Engineer: The target is a bacterial NADH:ubiquinone oxidoreductase intermediate-associated protein 30 domain-containing protein, possibly just one domain of it: MFPPAPGAALEWRAINDGVMGGVSQGGFEITRDGRLVFAGVVSLENSGGFASVRSEPARIGAAAAQAVRLEVRGDGKRYKLNLKTDAAFDGVQYQAAFVAPAGEWTTLTLPLAAFAPKHRGRDVPDAPPLDAARIVTLGFLISDRQAGPFRLEVRAIDLVGDLR

The starting design is a 64-residue minibinder: GGFEPDADNPEEAFQQYYDAIKEFKREADDPEQKEFLAALIEEAYKFAGDNPDLLSRLEALINQ

The predicted pose of the binder on its target:
Amino acid sequence: MFPPAPGAALEWRAINDGVMGGVSQGGFEITRDGRLVFAGVVSLENSGGFASVRSEPARIGAAAAQAVRLEVRGDGKRYKLNLKTDAAFDGVQYQAAFVAPAGEWTTLTLPLAAFAPKHRGRDVPDAPPLDAARIVTLGFLISDRQAGPFRLEVRAIDLVGDLR
Amino acid sequence: GGFEPDADNPEEAFQQYYDAIKEFKREADDPEQKEFLAALIEEAYKFAGDNPDLLSRLEALINQ
């Protein structure tokens, strides 16, 4: 799913609490070697407290997957991976949390069953199971009242057929 | 289920996002709900474009 296949592109945008009066500063960079850098400063001021990035819809899903494998280098903070299976704005997001260890590149495996469906930020346990073949967007969120500087580097995001 | 504003009619799309912001702003409490609200607001700005009346209405709504 990330980096995109040669000749493909995956467009990203930041969504921050600034548009609603918050003062968090979140952004992204795609490095020359193809890493996503999600970094900035979370502020709890003015009812803020999050930063996020998400991809534009693209054909990135694959059948017969059981997990998402992440290759990350973080700051020890907690992040959430958001997946959508619908290009529609008001679609269900499937969310899984992880801690991104500092120092070394780490491989994390997130079972598809661990992704909780949310609609408009609310839990919707009756939503369809996450269908990996239909995945069209990736996103990262930092929240959980984690004020201060944050930095997450992502080298790879893959659909894998087993949990090993 | 959800709403799908018509991108081919930017003033109608703006109004649909505007109404959704007005309604959802009172409900948004945790960060995931606030992220969705922020995304609604960004879509409303996109369809407002450079229209000063739509931008003024949106700014007023956000600052309530």

What does the site look like?

Analyst: The target offers nonpolar side chains, including Ile15, Val19, Met20, Phe50 and Phe89, alongside positively charged Arg13, Arg54, Lys80, Arg120 and Arg122. The binder meets them mainly through the second of its three helices. All structures and binding effects here are computed predictions, not experimental measurements.

Engineer: What does Ala13→Gly in the binder's first helix do?

Analyst: It is predicted to be neutral. Neither residue makes a lasting contact with the target, which probably explains the indifference. The starting design stays.

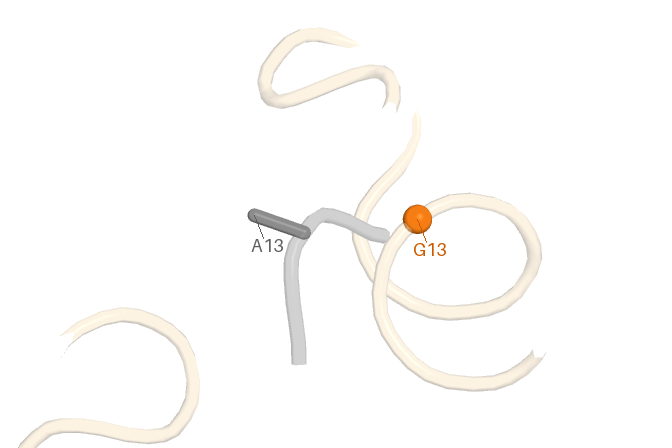
Ala13→Gly, with the old side chain gray and the new orange; target residues, blue in close-ups, are too distant to appear here. Dashes in these pictures mark polar contacts in a single prediction; the discussion ignores those that don't recur across predictions.

Engineer: What about Phe3→Arg in the opening loop, with Lys34→Leu and Ala38→Thr in helix 2?

Analyst: Computed binding goes down sharply. Originally, binder Phe3 contacts target Asp90, Lys34 lies against target Met20 and Phe50 and hydrogen-bonds to the Ser47 backbone, and binder Ala38 grazes the same nonpolar patch. The candidate has no reliable predicted placement, so no single replacement can be blamed.

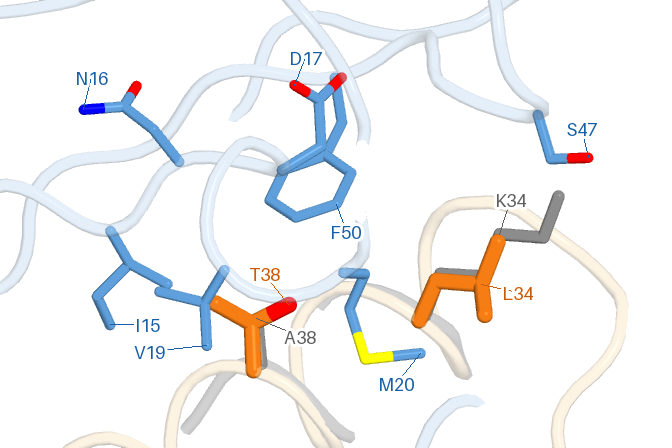
Ala38→Thr and Lys34→Leu near target Ile15, Val19, Met20, Ser47 and Phe50.

Engineer: And Phe24→Trp in helix 1?

Analyst: That is computed to be unfavorable. Phenylalanine rests against target Arg120, and the larger tryptophan reaches Arg122 too. Elsewhere, binder Glu4 approaches the like-charged target Asp86, but the contacts do not clearly explain the decline.

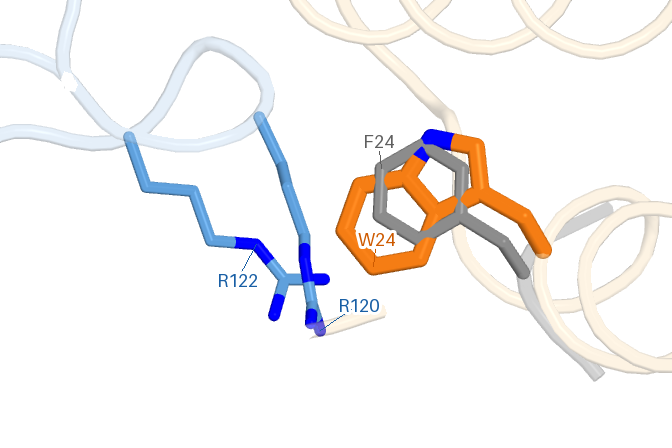
Phe24→Trp beside target Arg120 and Arg122.

Engineer: How do Ala20→Glu in helix 1 and Gln33→Glu in helix 2 fare?

Analyst: They are expected to enhance affinity. Binder position 20, previously without a stable contact, gains a salt bridge to target Arg120. Position 33 stays against target Gly121 and Arg122 and adds a salt bridge to the latter. Matching this basic loop with acids is the likely benefit, though neither replacement is isolated. Both carry forward in the best design so far.

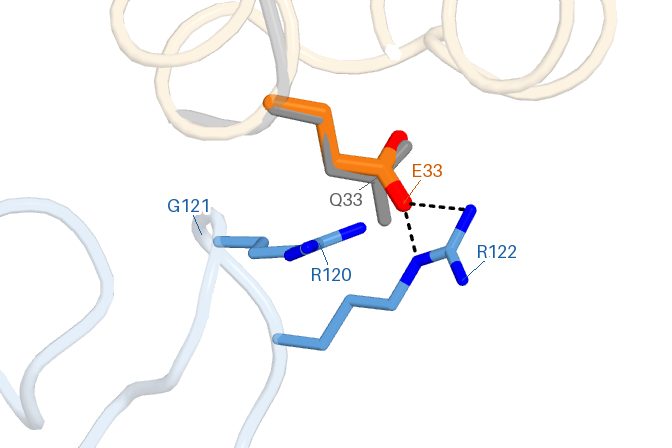
Gln33→Glu beside target Arg120, Gly121 and Arg122.

Engineer: On that design, what follows from Glu33→Asn, Leu37→Ala and Ala38→Ser in helix 2?

Analyst: The set is predicted to be strongly deleterious. Binder Asn33 and Ser38 hydrogen-bond to the target backbone at Arg120 and Asn16, respectively, but binder positions 33 and 27 lose their salt bridges to target Arg122. Target Met20 still touches the shortened residue 37, yet loses binder Lys34 and Ile62. The new hydrogen bonds apparently cannot repay the lost charge pairing and packing.

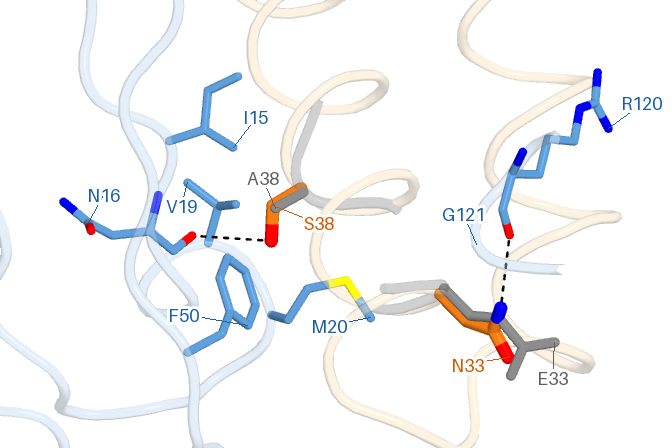
Ala38→Ser and Glu33→Asn near target Asn16, Met20, Phe50, Arg120 and Gly121.

Engineer: What about Glu27→Arg in helix 1 with Lys34→Arg in helix 2?

Analyst: Computed binding goes down. Binder Arg34 preserves the lysine's contacts, whereas position 27 trades a salt bridge with target Arg122 for a positive charge near Arg120 and Arg122. Repulsion is a plausible cause, although the two effects cannot be separated.

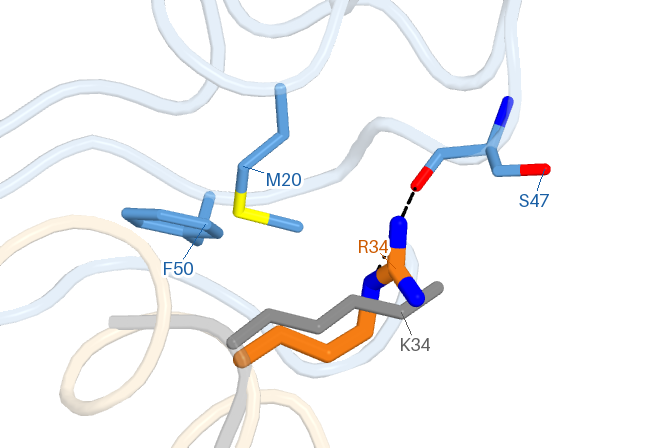
Lys34→Arg with target Met20, Ser47 and Phe50.

Engineer: And Glu33→Tyr alone?

Analyst: It is expected to reduce affinity. The tyrosine only brushes target Arg120 and Gly121, and target Arg122 loses its salt bridges to binder positions 33 and 27. This suggests that an acid suits the spot better than an uncharged ring.

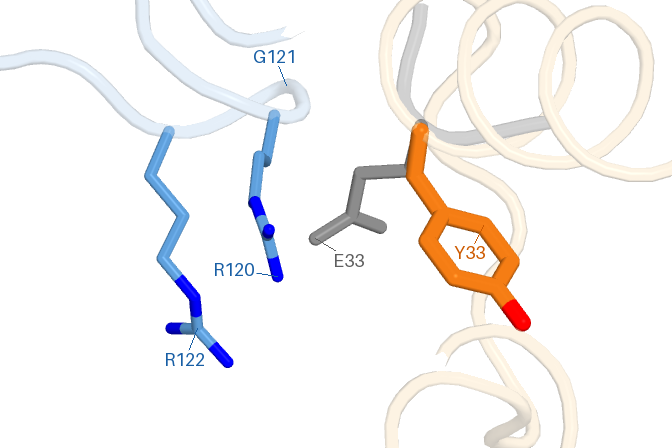
Glu33→Tyr near target Arg120, Gly121 and Arg122.

Engineer: What does Pro31→Gly do at the start of helix 2?

Analyst: Computed binding is essentially unchanged. Proline rests on target Ser143, while glycine merely skims it and Phe50, so that packing seems dispensable. The best design so far keeps proline.

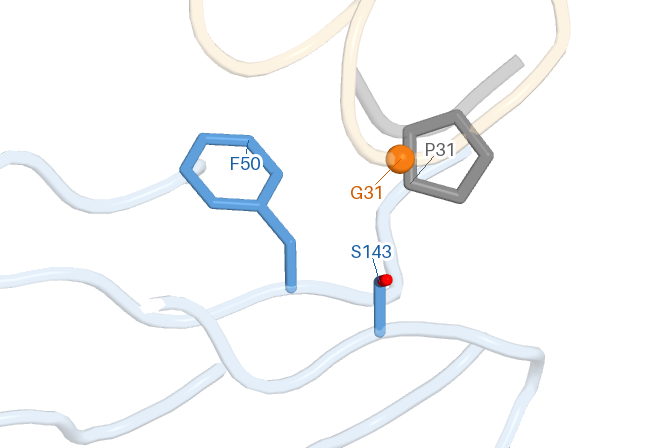
Pro31→Gly near target Phe50 and Ser143.

Engineer: How about Glu35→Val, Phe36→Trp and Leu40→Arg, further along that helix?

Analyst: They are computed to be highly unfavorable. Valine still touches target Phe50 and reaches Leu141, but cannot reproduce the glutamate's hydrogen bond to Ser52 or salt bridge to Arg54. Binder Trp36 and Arg40 remain against target Phe89, while binder Phe3 and Tyr17 lose contacts. Losing the polar pairing may matter, as may putting a charge beside a nonpolar ring.

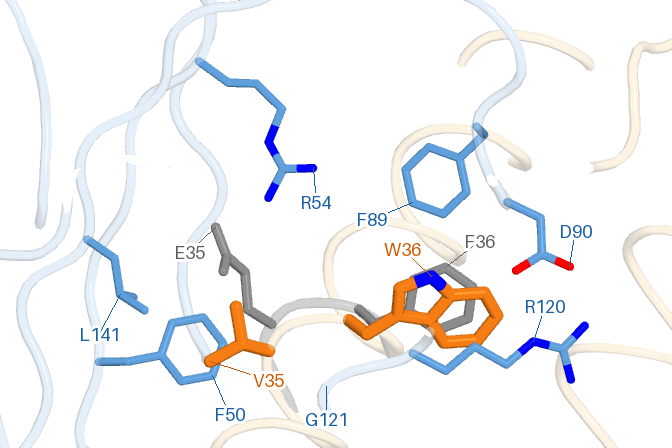
Glu35→Val and Phe36→Trp among target Phe50, Arg54, Phe89, Arg120 and Leu141.

Engineer: What happens with Glu42→Leu, also in helix 2?

Analyst: It is predicted to be beneficial. The glutamate lies against target Val19 without a salt bridge, whereas leucine covers both Val19 and Ile15. A hydrocarbon side chain probably suits this patch because it shields nonpolar surface without the cost of pulling water off a charge. Leu42 joins the best design so far.

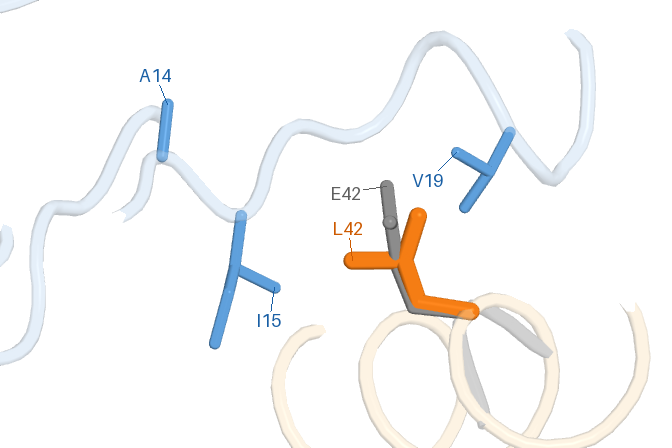
Glu42→Leu beside target Ala14, Ile15 and Val19.

Engineer: And Leu42→Phe at the same position?

Analyst: Computed binding goes down. Both side chains contact target Ile15 and Val19, so the partners alone do not explain it. Leucine's branched shape may fit better than a broad, rigid ring, and leucine stays.

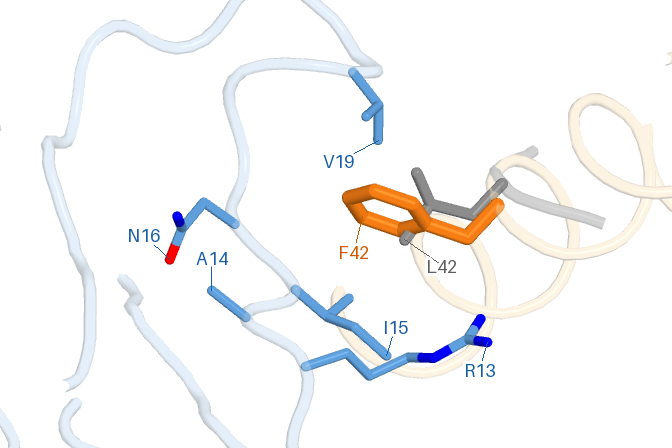
Leu42→Phe near target Arg13, Ile15, Asn16 and Val19.

Engineer: What about Phe3→Glu in the opening loop and Ala39→Val in helix 2?

Analyst: The pair is predicted to be deleterious. Binder Phe3 lies against target Phe89 and Asp90, but glutamate finds no lasting partner. Binder Val39 keeps the alanine's contact with target Phe89 and adds Ile15. Losing the aromatic contact may outweigh any gain there.

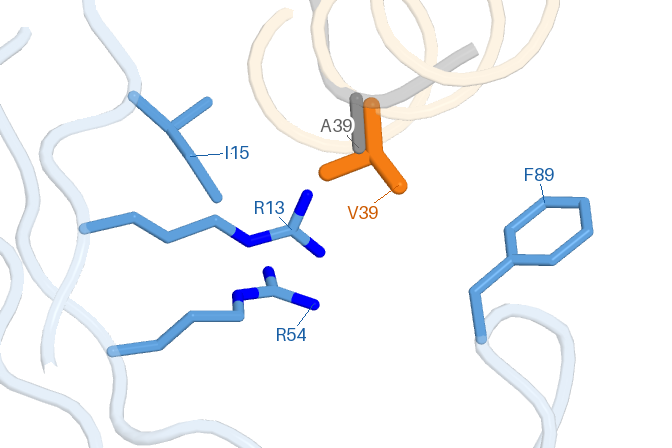
Ala39→Val among target Arg13, Ile15, Arg54 and Phe89.

Engineer: How does Gly2→Gln in the opening loop fare?

Analyst: The prediction is neutral. Neither residue holds a contact with the target in this comparison, which fits the outcome. Glycine remains.

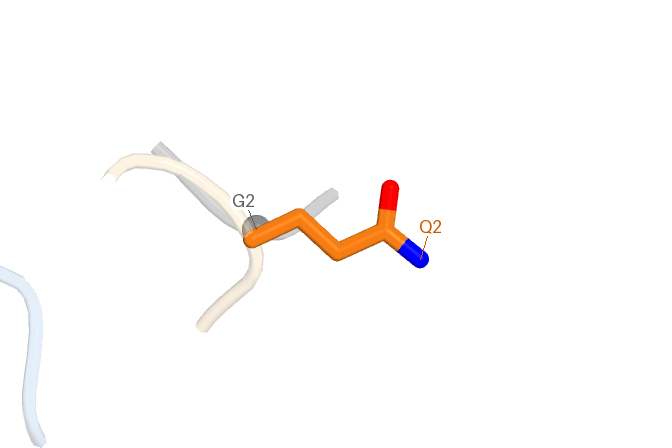
Gly2→Gln, with no target residue near enough to draw.

Engineer: What of Tyr17→Trp in helix 1, with Leu42→Lys and Glu43→His in helix 2?

Analyst: This candidate is expected to reduce affinity greatly. Binder positions 17 and 43 still touch target Phe89, but histidine lacks the salt bridge to target Arg13. Binder Lys42 keeps target Ile15 and hydrogen-bonds to the Ala14 backbone, while giving up Val19. Lost charge pairing and poorer nonpolar coverage could both contribute.

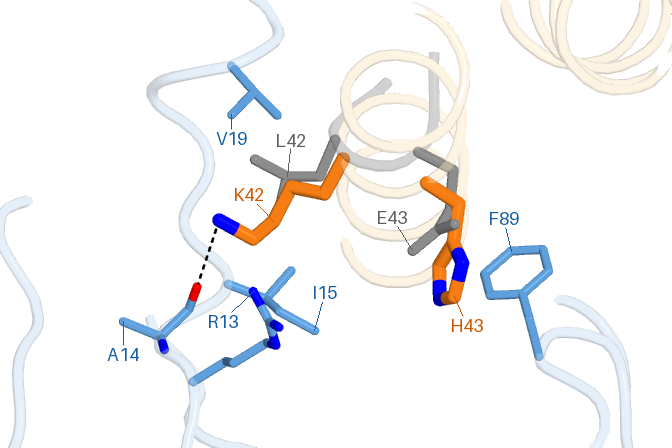
Leu42→Lys and Glu43→His with target Arg13, Ala14, Ile15, Val19 and Phe89.

Engineer: And Glu4→Asp in the opening loop, plus Pro31→Leu and Glu43→Ile in helix 2?

Analyst: That is computed to be unfavorable. Binder position 4 loses a faint contact with target Ala88, and position 31 reaches target Gly49 as well as Ser143. Isoleucine at 43 stays on target Phe89 but cannot pair with Arg13. That missing bridge is only a suspect, since it also disappears in the neutral Pro31→Gly candidate.

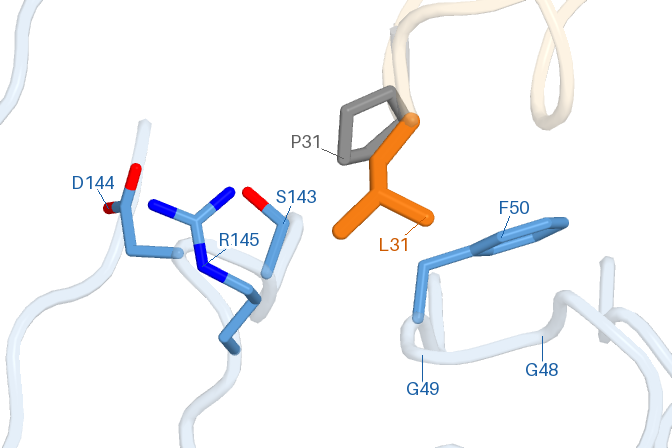
Pro31→Leu near target Gly49, Phe50, Ser143 and Asp144.

Engineer: What about Phe24→Trp in helix 1, with Glu32→Asp and Ala39→Ile in helix 2?

Analyst: Computed binding goes up, and all three enter the best design so far. Binder Trp24 spans target Arg120 and Arg122. The shorter acid at 32 keeps the salt bridge to target Lys80 and exchanges contact with Gly121 and Leu141 for a hydrogen bond to Ser143. Binder Ile39 reaches target Ile15 while retaining Phe89.

Fuller packing and a better-placed acid are plausible reasons, but no replacement earns individual credit. Tryptophan alone is predicted to be deleterious in the starting design, so it may depend on its neighbours or simply be carried by the others.

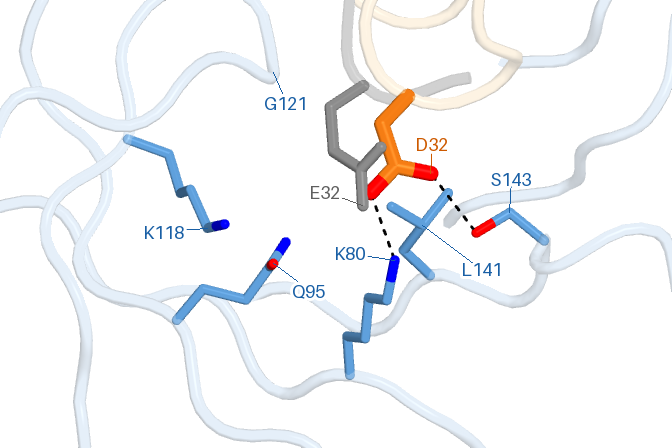
Glu32→Asp among target Lys80, Gly121, Leu141 and Ser143.

Engineer: How does Gly2→Gln fare with Arg26→Lys in helix 1 and Ser56→Ala in helix 3?

Analyst: The combination is expected to reduce affinity. Binder Gly2 now grazes target Asp90 and His119, whereas glutamine hydrogen-bonds to target Asp86 and lies against Asp90 and Gly91. Binder positions 26 and 56 have no stable target contact before or after. Binder Lys46 comes near the like-charged target Arg13, but the cause remains unclear.

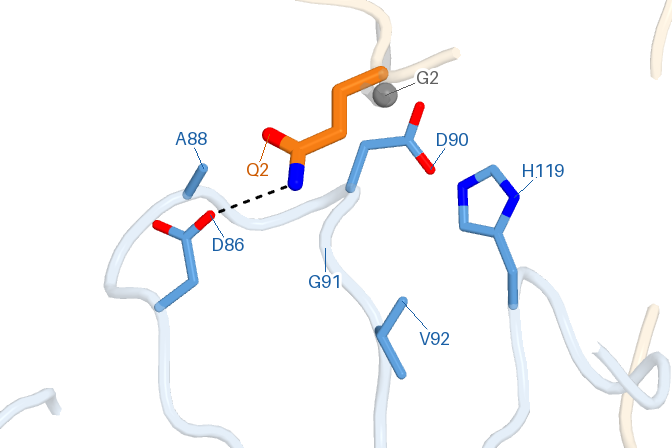
Gly2→Gln near target Asp86, Asp90, Gly91 and His119.

Engineer: And Gly2→Gln with Glu12→Leu in helix 1 and Lys34→Leu in helix 2?

Analyst: Computed binding falls steeply. Binder Gln2 touches target Asp90, and position 12 stays out of contact. Leucine at 34 retains target Met20 and Phe50 but loses the hydrogen bond to the Ser47 backbone. Both candidates containing Lys34→Leu fare much worse, suggesting that lysine's polar tip matters, though neither isolates it.

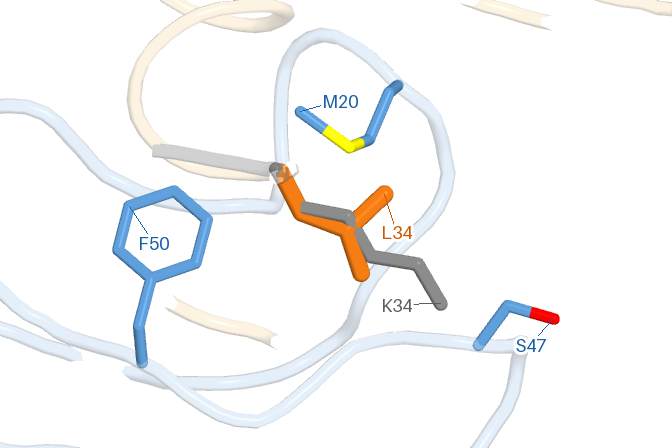
Lys34→Leu beside target Met20, Ser47 and Phe50.

Engineer: What about Gly2→Gln with Tyr45→Arg in helix 2 and Ile62→Val in helix 3?

Analyst: They are predicted to be neutral and are not carried forward. Glutamine again engages target Asp86, Asp90 and Gly91. Binder position 45, previously out of contact, brushes target Val19, while the smaller residue at 62 loosens its contact with target Met20. Small gains and losses may cancel.

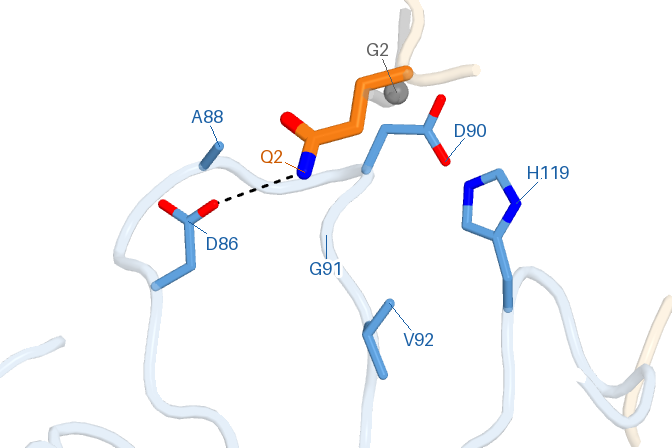
Gly2→Gln with target Asp86, Ala88, Asp90, Gly91 and His119.

Engineer: Which design comes out best overall?

Analyst: The one carrying Ala20→Glu, Phe24→Trp, Glu32→Asp, Gln33→Glu, Ala39→Ile and Glu42→Leu. Its predicted binding is far better than the starting design's, and its interface is modelled with confidence.

Its sequence is: GGFEPDADNPEEAFQQYYDEIKEWKREADDPDEKEFLAILILEAYKFAGDNPDLLSRLEALINQ

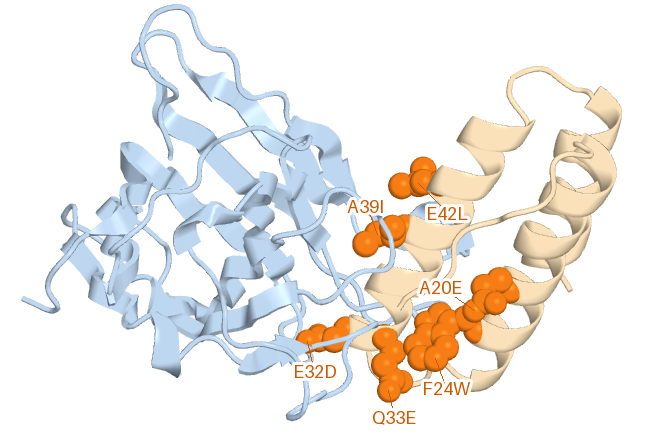
The final complex, with the target pale blue, the binder pale orange and side chains that differ from the start as orange spheres.

Engineer: So what does this target want from a binder?

Analyst: The predictions favor an interface carried by helix 2, with acids facing the target's positive charges. Binder Asp32 pairs with target Lys80, Glu33 with target Arg122, Glu35 with target Arg54 and Glu43 with target Arg13. From helix 1, Glu20 reaches target Arg120.

They also favor well-fitted nonpolar side chains. Binder Phe3, Phe36, Ile39 and Leu40 gather around target Phe89, while binder Leu37, Ile41, Leu42 and Ile62 cover the target's Ile15, Val19 and Met20 patch. Position 42 gives the clearest evidence, with leucine preferred to glutamate or phenylalanine. Binder Lys34 appears to combine both roles, packing with its stem and hydrogen-bonding with its tip.

The predictions argue against tyrosine at binder position 33. Less certainly, because these come from combined replacements, they discourage a positive charge facing the target's Arg120 and Arg122 loop, charges on its nonpolar patches, and removal of the polar groups at binder positions 34, 35 and 43.